The target is a BTB domain-containing protein from the fungus Lasiodiplodia, and the sequence shown may be only one domain of it. BTB domains are widely known as protein-protein interaction modules. The binder is a minibinder of 83 residues.

Target sequence: MDDKTKKSDLDRCGWLTSCWDTIERVDEMRESPETRDFTIHCGVREFKVHSELLSLRSKYFSRMFHHPYLETLSNKIEFPDDDPDAIADMVDYMYSTSFYRMQIDQSFAAFIHRSAQLFIIADKYEVKSLRSTVLEAFEWALKARPPKDWSATELRQLINMVYDSTIQGSELRPILVNALGNPLFDKLLDGMREGLYESPDFLYELMLSMRSHRLGPHAMVFFNDYPYLSF

Starting binder sequence: MKTYYLLYDLEVEKKLKDGKIEEVSVFAVTRVEDTPEEAKLTIDIGDRVIKATVKKPPGISERKLDRRIFIVVLRVAMAILNE

This is the structural model for those sequences.
Amino acid sequence: MDDKTKKSDLDRCGWLTSCWDTIERVDEMRESPETRDFTIHCGVREFKVHSELLSLRSKYFSRMFHHPYLETLSNKIEFPDDDPDAIADMVDYMYSTSFYRMQIDQSFAAFIHRSAQLFIIADKYEVKSLRSTVLEAFEWALKARPPKDWSATELRQLINMVYDSTIQGSELRPILVNALGNPLFDKLLDGMREGLYESPDFLYELMLSMRSHRLGPHAMVFFNDYPYLSF
Amino acid sequence: MKTYYLLYDLEVEKKLKDGKIEEVSVFAVTRVEDTPEEAKLTIDIGDRVIKATVKKPPGISERKLDRRIFIVVLRVAMAILNE
């Protein structure tokens, strides 16, 4: 056994690479609030931040700072149409160690809803690590919650939020549709039938998902307008 | 004692057979049982579940505890991926 080689490989193998260097740089910025040089305004809230942090964690802001616009010259930007709490969560994530937290006393429905909201914000502002983390969290929580624990109201609200806030091709839609394809949801979905007629895109995509699982490759011939359903 | 979950989508370096290094994404669900003296972790990486413990110095902040937990989770993910 060669302990020197294994120890050296572990020490160099990546713990000190792209992930750790980023964490250390973010920690340096977090401990230096006096060097914050940019302000995000969202409703009545403002967030004083480091432009370097924004560039490091967001391609949206990286492009903005490389093309001098009014926001770059004034050191501020306005997000009047976004939820201030979601923007705050995004900023907190950027200054954190890249985790997403669920308290044990937080309902699964609230957590699933928040994860979808954060995905929409992270996608809009191109925070790749947040985007991927909350997408995984969304899927995990949907799978973890027993179907019997859902109410029709909770499920209707989730379907509406996802479909009202996304367009065709959003990764949220197939994850939601696939989770609801579990036969244990059939009674719940049937009981909310009238409300589902008001969500025709959801019904269509659910039908395509169920058809794809039953027919296999044949369903792909009928999915010209839905390439994300190509399994 | 309080109990919560920390969910991570980690970019972890894996050493391949030919010596090349590949970055692999790992989704880790960590259940934390947080007591005054320690945080007990149950780290679920899909096909493996690893238990670990993080000692808490007196007066440690939530942010510093989160950092210590993250380091442990990342080390566990690295160790499992490079077995």

The site combines a greasy surface with scattered charges. One target helix offers W15, L16, C19, W20 and I23, with D27 and R30 further along. A target strand runs through Y100, R101, M102 and Q103, beside a loop holding S98 and F99. Another helix adds S132, T133, E136, A137 and W140. The binder's strand 1 pairs backbone to backbone with the target strand at Y100, M102 and I104, while its helix 1 lies against the W15 to R30 helix.

No binding was measured here: the structures and every effect on affinity are a model's predictions. Each step changes the parent sequence, meaning the best design so far.

## Step 1: F27->Y/E62->Y

With F27->Y/E62->Y, the predicted effect is strongly negative, and the parent sequence stays as it was. F27, on the binder's strand 2, rests against the target's E136 and W140. E62, on helix 1, forms a salt bridge with the target's R101. With both tyrosines in place, the model no longer settles on a reliable bound arrangement. Losing the charge opposite R101 may contribute, but the pair cannot be separated.

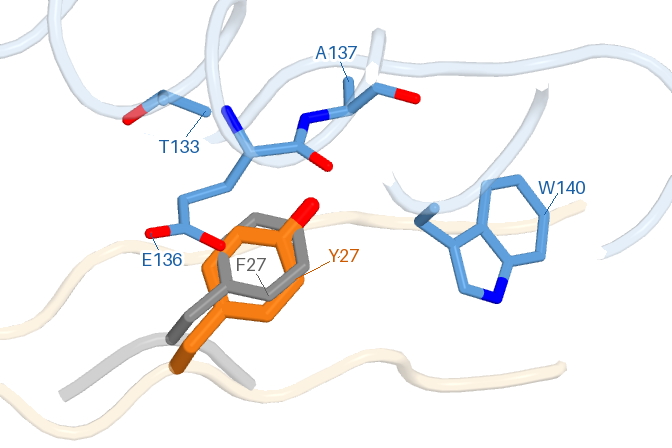
Close-up of F27->Y near the target's T133, E136, A137 and W140, with the old side chain gray, the new one orange and the target's residues blue. The close-ups each come from a single predicted structure, whose polar contacts are dashed; only those that persist from model to model count as bonds in the text.

## Step 2: E23->P/F70->E

E23->P/F70->E leaves computed binding about level, so neither change is kept. Binder residue 23, on strand 2, has no lasting contact with the target before or after. On helix 1, F70 sits against the target's I23; E70 gives that up and hydrogen-bonds to the target's S98 instead. A polar contact replacing a greasy one may explain the balance.

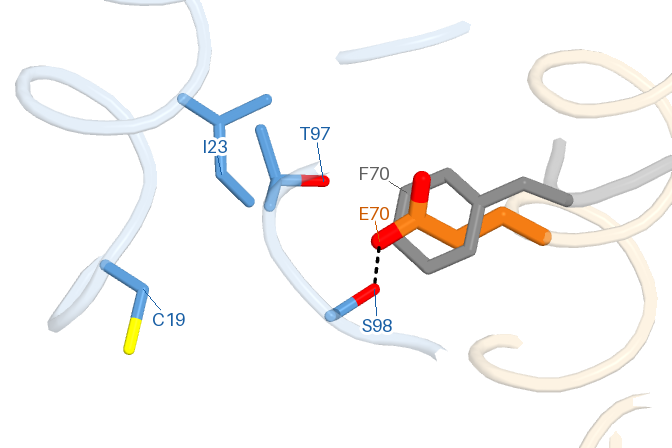
Close-up of F70->E near the target's C19, I23, T97 and S98.

## Step 3: D9->T

D9->T is expected to enhance affinity, and it enters the parent sequence. Residue 9 lies on the binder's strand 1, facing the target's 132-140 helix. D9 hydrogen-bonds to the target's S132 and touches T133. T9 rests against both and hydrogen-bonds to T133. A small, uncharged side chain that is still polar probably suits these small polar neighbors better. Nearby, the binder's L74 also gains contact with the target's L16.

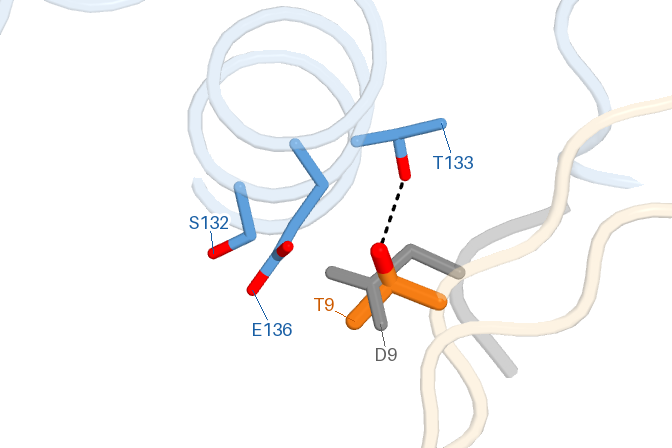
Close-up of D9->T near the target's S132, T133 and E136.

## Step 4: E23->K

For E23->K, predicted affinity hardly moves, and the parent sequence is retained. The change reverses the charge at a strand 2 position that makes no lasting contact with the target in either form. Its distance from the interface is the likely reason for the flat result. Small shifts appear on helix 1, where the binder's I71 trades the target's W20 for L10.

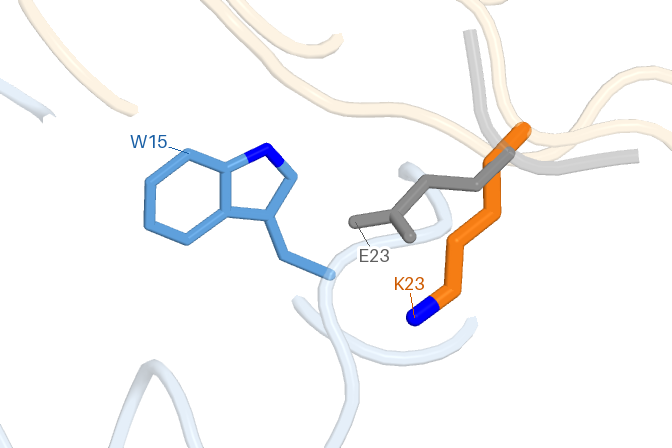
Close-up of E23->K, with the target's W15 drawn.

## Step 5: E23->D

E23->D also makes no real difference to computed binding, and it is set aside. Aspartate keeps the negative charge on a shorter side chain, and like E23 it finds no steady partner on the target. Elsewhere, the binder's E13 moves from the target's W15 to L16, and F70 picks up W15. These rearrangements come without a predicted benefit.

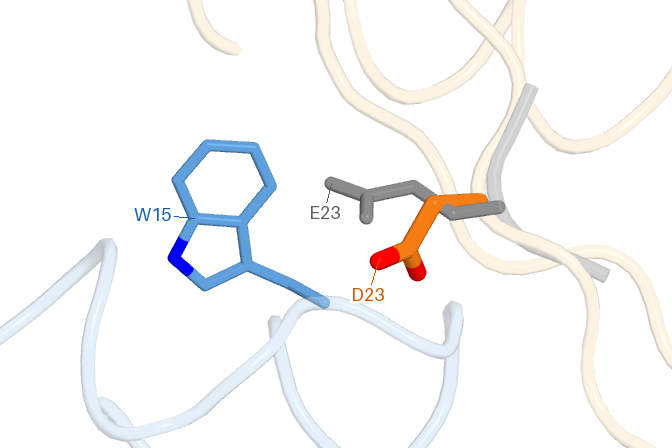
Close-up of E23->D, with the target's W15 drawn.

## Step 6: L6->I/R75->K

Computed binding goes down with L6->I/R75->K, so the parent sequence is unchanged. L6, on the binder's strand 1, lies against the target's F99 and R101; I6 keeps F99 but loses R101. On helix 1, residue 75 goes from no steady contact to a marginal one with the target's C13. The narrower reach of I6 is a plausible cause, though the changes were made together.

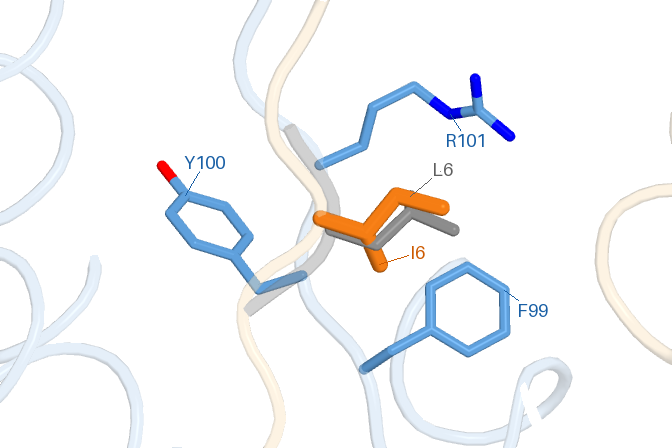
Close-up of L6->I near the target's F99, Y100 and R101.

## Step 7: L7->F

The predicted effect of L7->F is positive, and F7 is carried forward. Residue 7 is on the binder's strand 1, its backbone hydrogen-bonded to that of the target's Y100. L7 nestles among Y100, A137 and W140 of the target. F7 keeps all of these and adds F111, so the larger aromatic ring probably fills this greasy pocket more fully. The gain comes even though the binder's R63 loses its salt bridge with the target's D27.

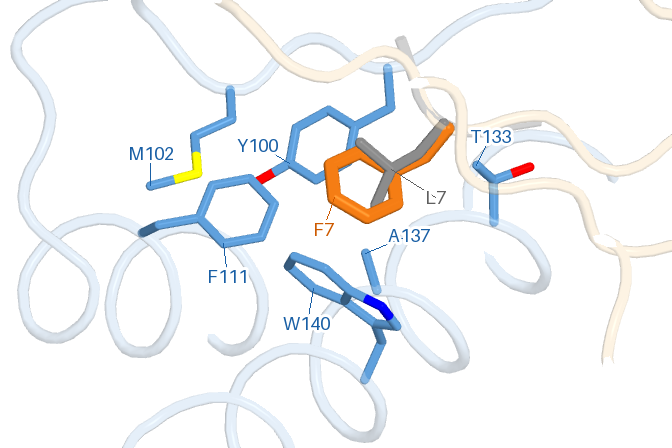
Close-up of L7->F near the target's Y100, M102, F111, T133, A137 and W140.

## Step 8: E13->N

E13->N comes out roughly even in predicted affinity and is not adopted. E13, at the far end of the binder's strand 1, shares a backbone hydrogen bond with the target's G14 and touches L16. N13 keeps L16 but loses the backbone bond. Meanwhile, the binder's R63 regains its salt bridge with the target's D27, which may offset the loss.

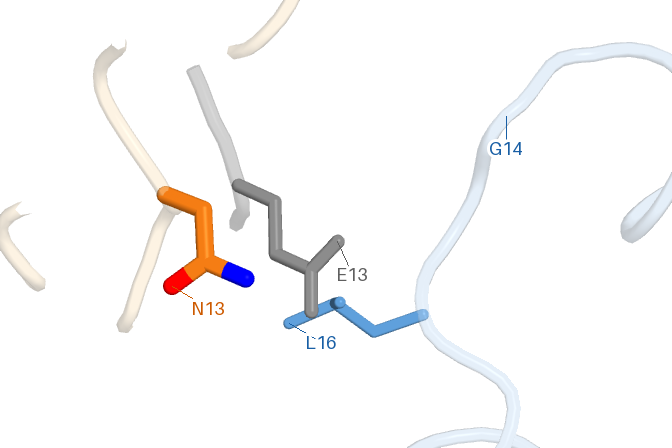
Close-up of E13->N near the target's G14 and L16.

## Step 9: E13->P/R68->D

E13->P/R68->D is expected to enhance affinity, and both changes join the parent sequence. P13 gives up the backbone bond to the target's G14 and moves from L16 to W15, where a greasy ring meets an aromatic one. On helix 1, R68 makes only a marginal contact with the target's D3, whereas D68 forms a salt bridge with the target's K6. Either could help, but nothing here isolates them.

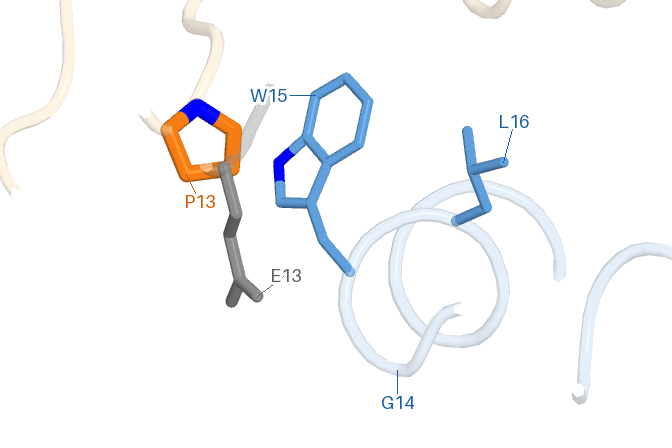
Close-up of E13->P near the target's G14, W15 and L16.

## Step 10: T3->F/R63->L

T3->F/R63->L brings no clear shift in computed binding, and the parent sequence stands. At the start of the binder's strand 1, T3 pairs backbone to backbone with the target's I104; F3 loses that pairing and only grazes I104. On helix 1, R63 has a salt bridge with the target's D27 but also sits near the like-charged R30. L63 gives up the attraction and the repulsion together, which may be why little changes.

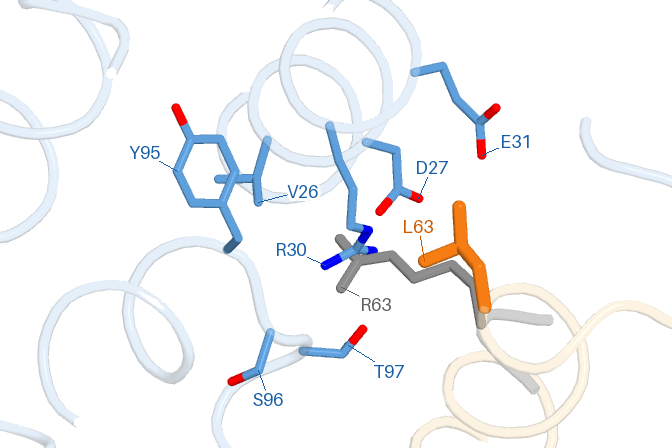
Close-up of R63->L near the target's V26, D27, R30, E31, Y95, S96 and T97.

## Step 11: F7->L

F7->L restores the starting residue, and predicted affinity stays about where it was; F7 remains. L7 holds the same backbone bond to the target's Y100 and the same neighbors, F111 included. The advantage seen when phenylalanine was introduced therefore does not reappear as a loss here. It may depend on the surrounding sequence, which now carries P13 and D68.

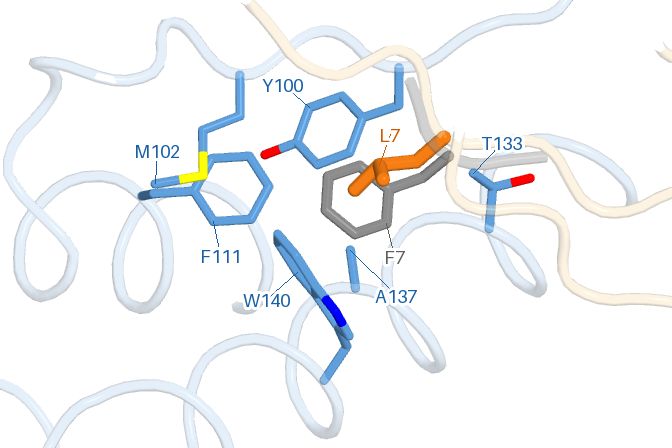
Close-up of F7->L near the target's Y100, M102, F111, T133, A137 and W140.

## Step 12: F7->Y

F7->Y is expected to reduce affinity, so F7 stays. Tyrosine keeps the ring, the backbone bond to the target's Y100 and every neighbor of F7, and it even adds M102. The contact pattern therefore gives no sign of the loss. One possible reason is that the added hydroxyl is a poor match for such a greasy pocket.

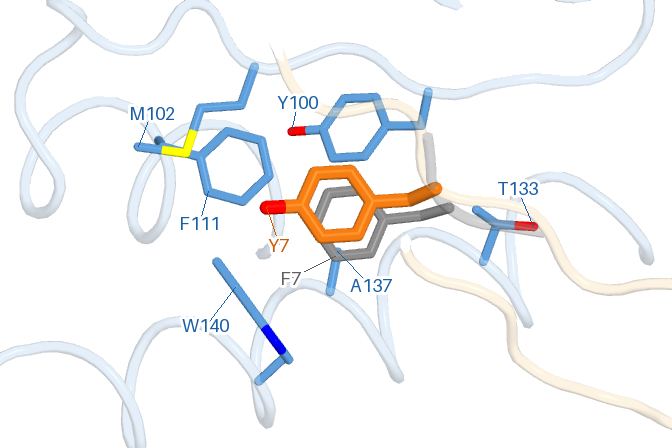
Close-up of F7->Y near the target's Y100, M102, F111, T133, A137 and W140.

## Step 13: F7->I

With F7->I, predicted affinity falls sharply, and the parent sequence is kept. I7 is as greasy as leucine, retains the backbone bond to the target's Y100 and still touches Y100, F111, A137 and W140. The binder's F27 and M78 even gain contacts. Nothing in these contacts explains so large a drop, so the result is best read as a warning about side-chain shape at this position.

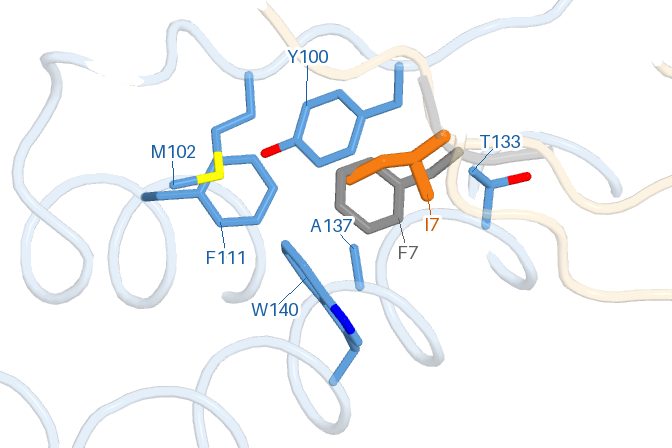
Close-up of F7->I near the target's Y100, M102, F111, T133, A137 and W140.

## Step 14: R75->E

R75->E has next to no predicted effect and is not carried forward. Residue 75 is on the binder's helix 1, where R75 only brushes the target's L16. E75 reaches nothing consistently, and the binder's L74 loses its own contact with L16. Since the arginine contributes so little, reversing its charge would be expected to cost little.

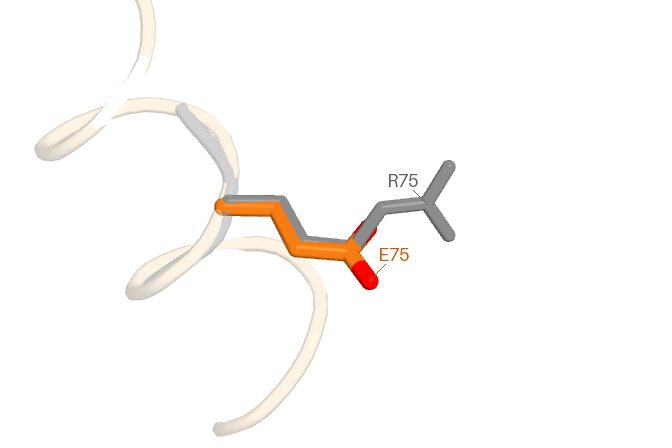
Close-up of R75->E, with the old binder laid onto the new pose and no target residue close enough to be drawn.

## Step 15: R67->D

R67->D leaves computed binding much as before, and R67 is retained. On the binder's helix 1, R67 lies against the target's W20 and I23 and forms a salt bridge with D27. D67 keeps I23, gains T97 and loses W20, and now sits near D27 with the same charge. A loss might be expected from that, yet none is predicted, and the contacts do not say why.

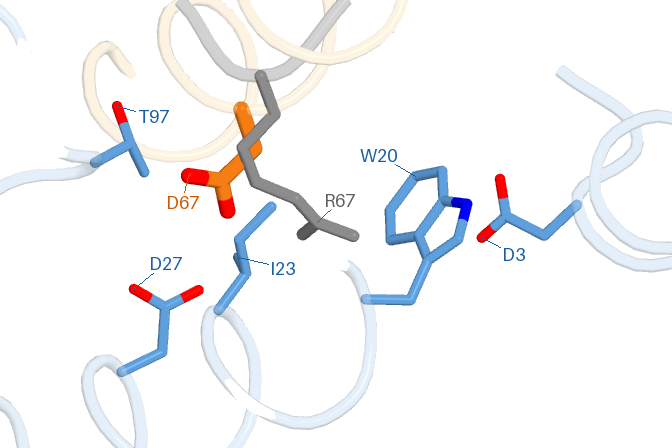
Close-up of R67->D near the target's D3, W20, I23, D27 and T97.

## Step 16: T3->M/R67->I

For T3->M/R67->I, the predicted effect is close to nil, and the parent sequence is unaltered. M3 preserves the backbone pairing with the target's I104 and still touches it. I67 loses the salt bridge with the target's D27 but keeps W20 and I23 and adds T97. Greasy contact may stand in for the lost charge pair.

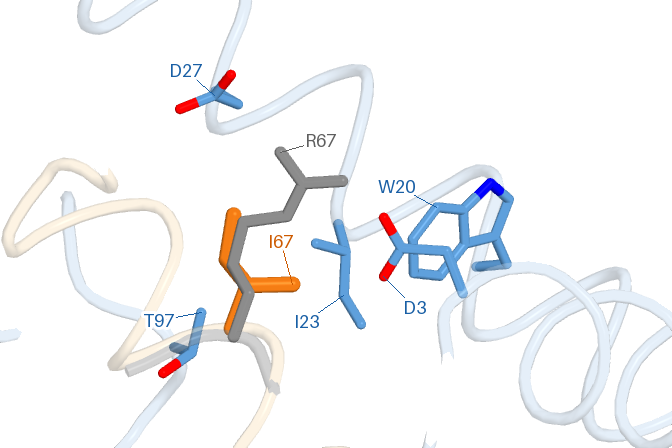
Close-up of R67->I near the target's D3, W20, I23, D27 and T97.

## Step 17: T3->E/F70->Y

Computed binding goes up with T3->E/F70->Y, and both enter the parent sequence. E3 keeps the backbone pairing and the contact with the target's I104. On helix 1, Y70 stays against the target's I23 but leaves T97. Tyrosine retains the aromatic ring while adding a polar group, which may suit a mixed surface. The binder's F7 also gains the target's M102, and Y8 gains S98. How much each change contributes is unresolved.

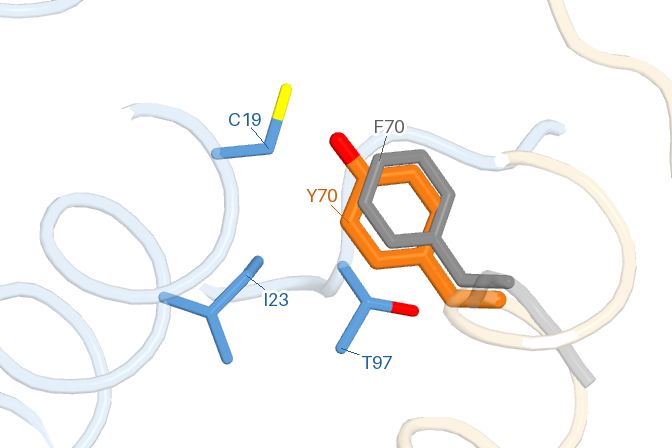
Close-up of F70->Y near the target's C19, I23 and T97.

## Step 18: R75->M

R75->M is predicted to be neutral, and R75 remains. Methionine turns the arginine's faint touch on the target's L16 into a fuller contact. One more greasy contact at this spot on helix 1 evidently adds little in the model, perhaps because it lies at the margin of the interface.

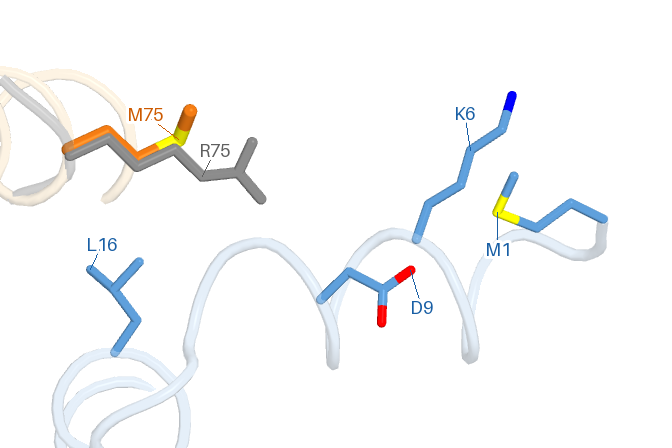
Close-up of R75->M near the target's M1, K6, D9 and L16.

## The best design

The best design is the parent sequence after T3->E/F70->Y, which also carries D9->T, L7->F and E13->P/R68->D. Its predicted affinity is far above that of the starting binder, and its modelled interface is confident.

Final binder sequence: MKEYYLFYTLEVPKKLKDGKIEEVSVFAVTRVEDTPEEAKLTIDIGDRVIKATVKKPPGISERKLDRDIYIVVLRVAMAILNE

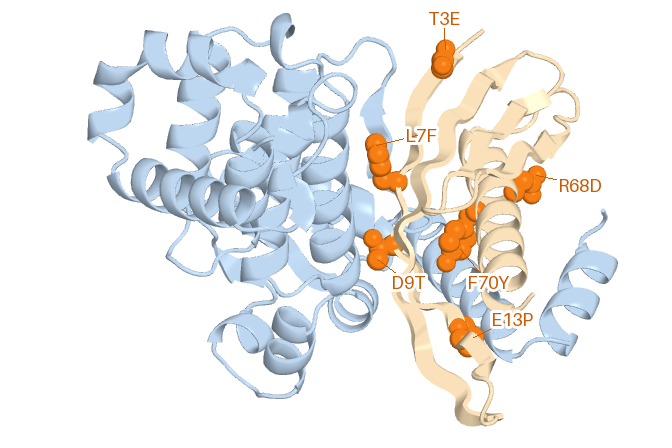
The whole final complex, with the target pale blue, the binder pale orange and the side chains that differ from the start shown as orange spheres.

## What this target wants from a binder

The predictions favor a binder strand that pairs with the target's Y100, M102 and I104. At position 7, between the target's Y100, F111, A137 and W140, they favor phenylalanine, with leucine close behind; tyrosine is worse and isoleucine much worse. Position 9 favors threonine over aspartate beside S132 and T133. Leucine looks the safer choice at position 6, although isoleucine was tried only together with R75->K. Position 3 tolerates varied side chains.

On helix 1, greasy residues at 71, 74 and 78 cover the target's W15, L16, C19 and W20, though none was varied. Tyrosine at 70 and proline at 13 each arrived in a favorable pair, so their separate value is open. The same holds for D68, whose salt bridge with K6 is absent from the final interface. Arginines at 63 and 67 can pair with the target's D27, but replacing either one brought no predicted loss.

Avoid combining tyrosines at 27 and 62, and avoid judging a change by its contacts alone: isoleucine at 7 kept them all and still fared badly. Positions 23 and 75 appear to have little influence, so they are better left to serve other needs, such as folding or solubility.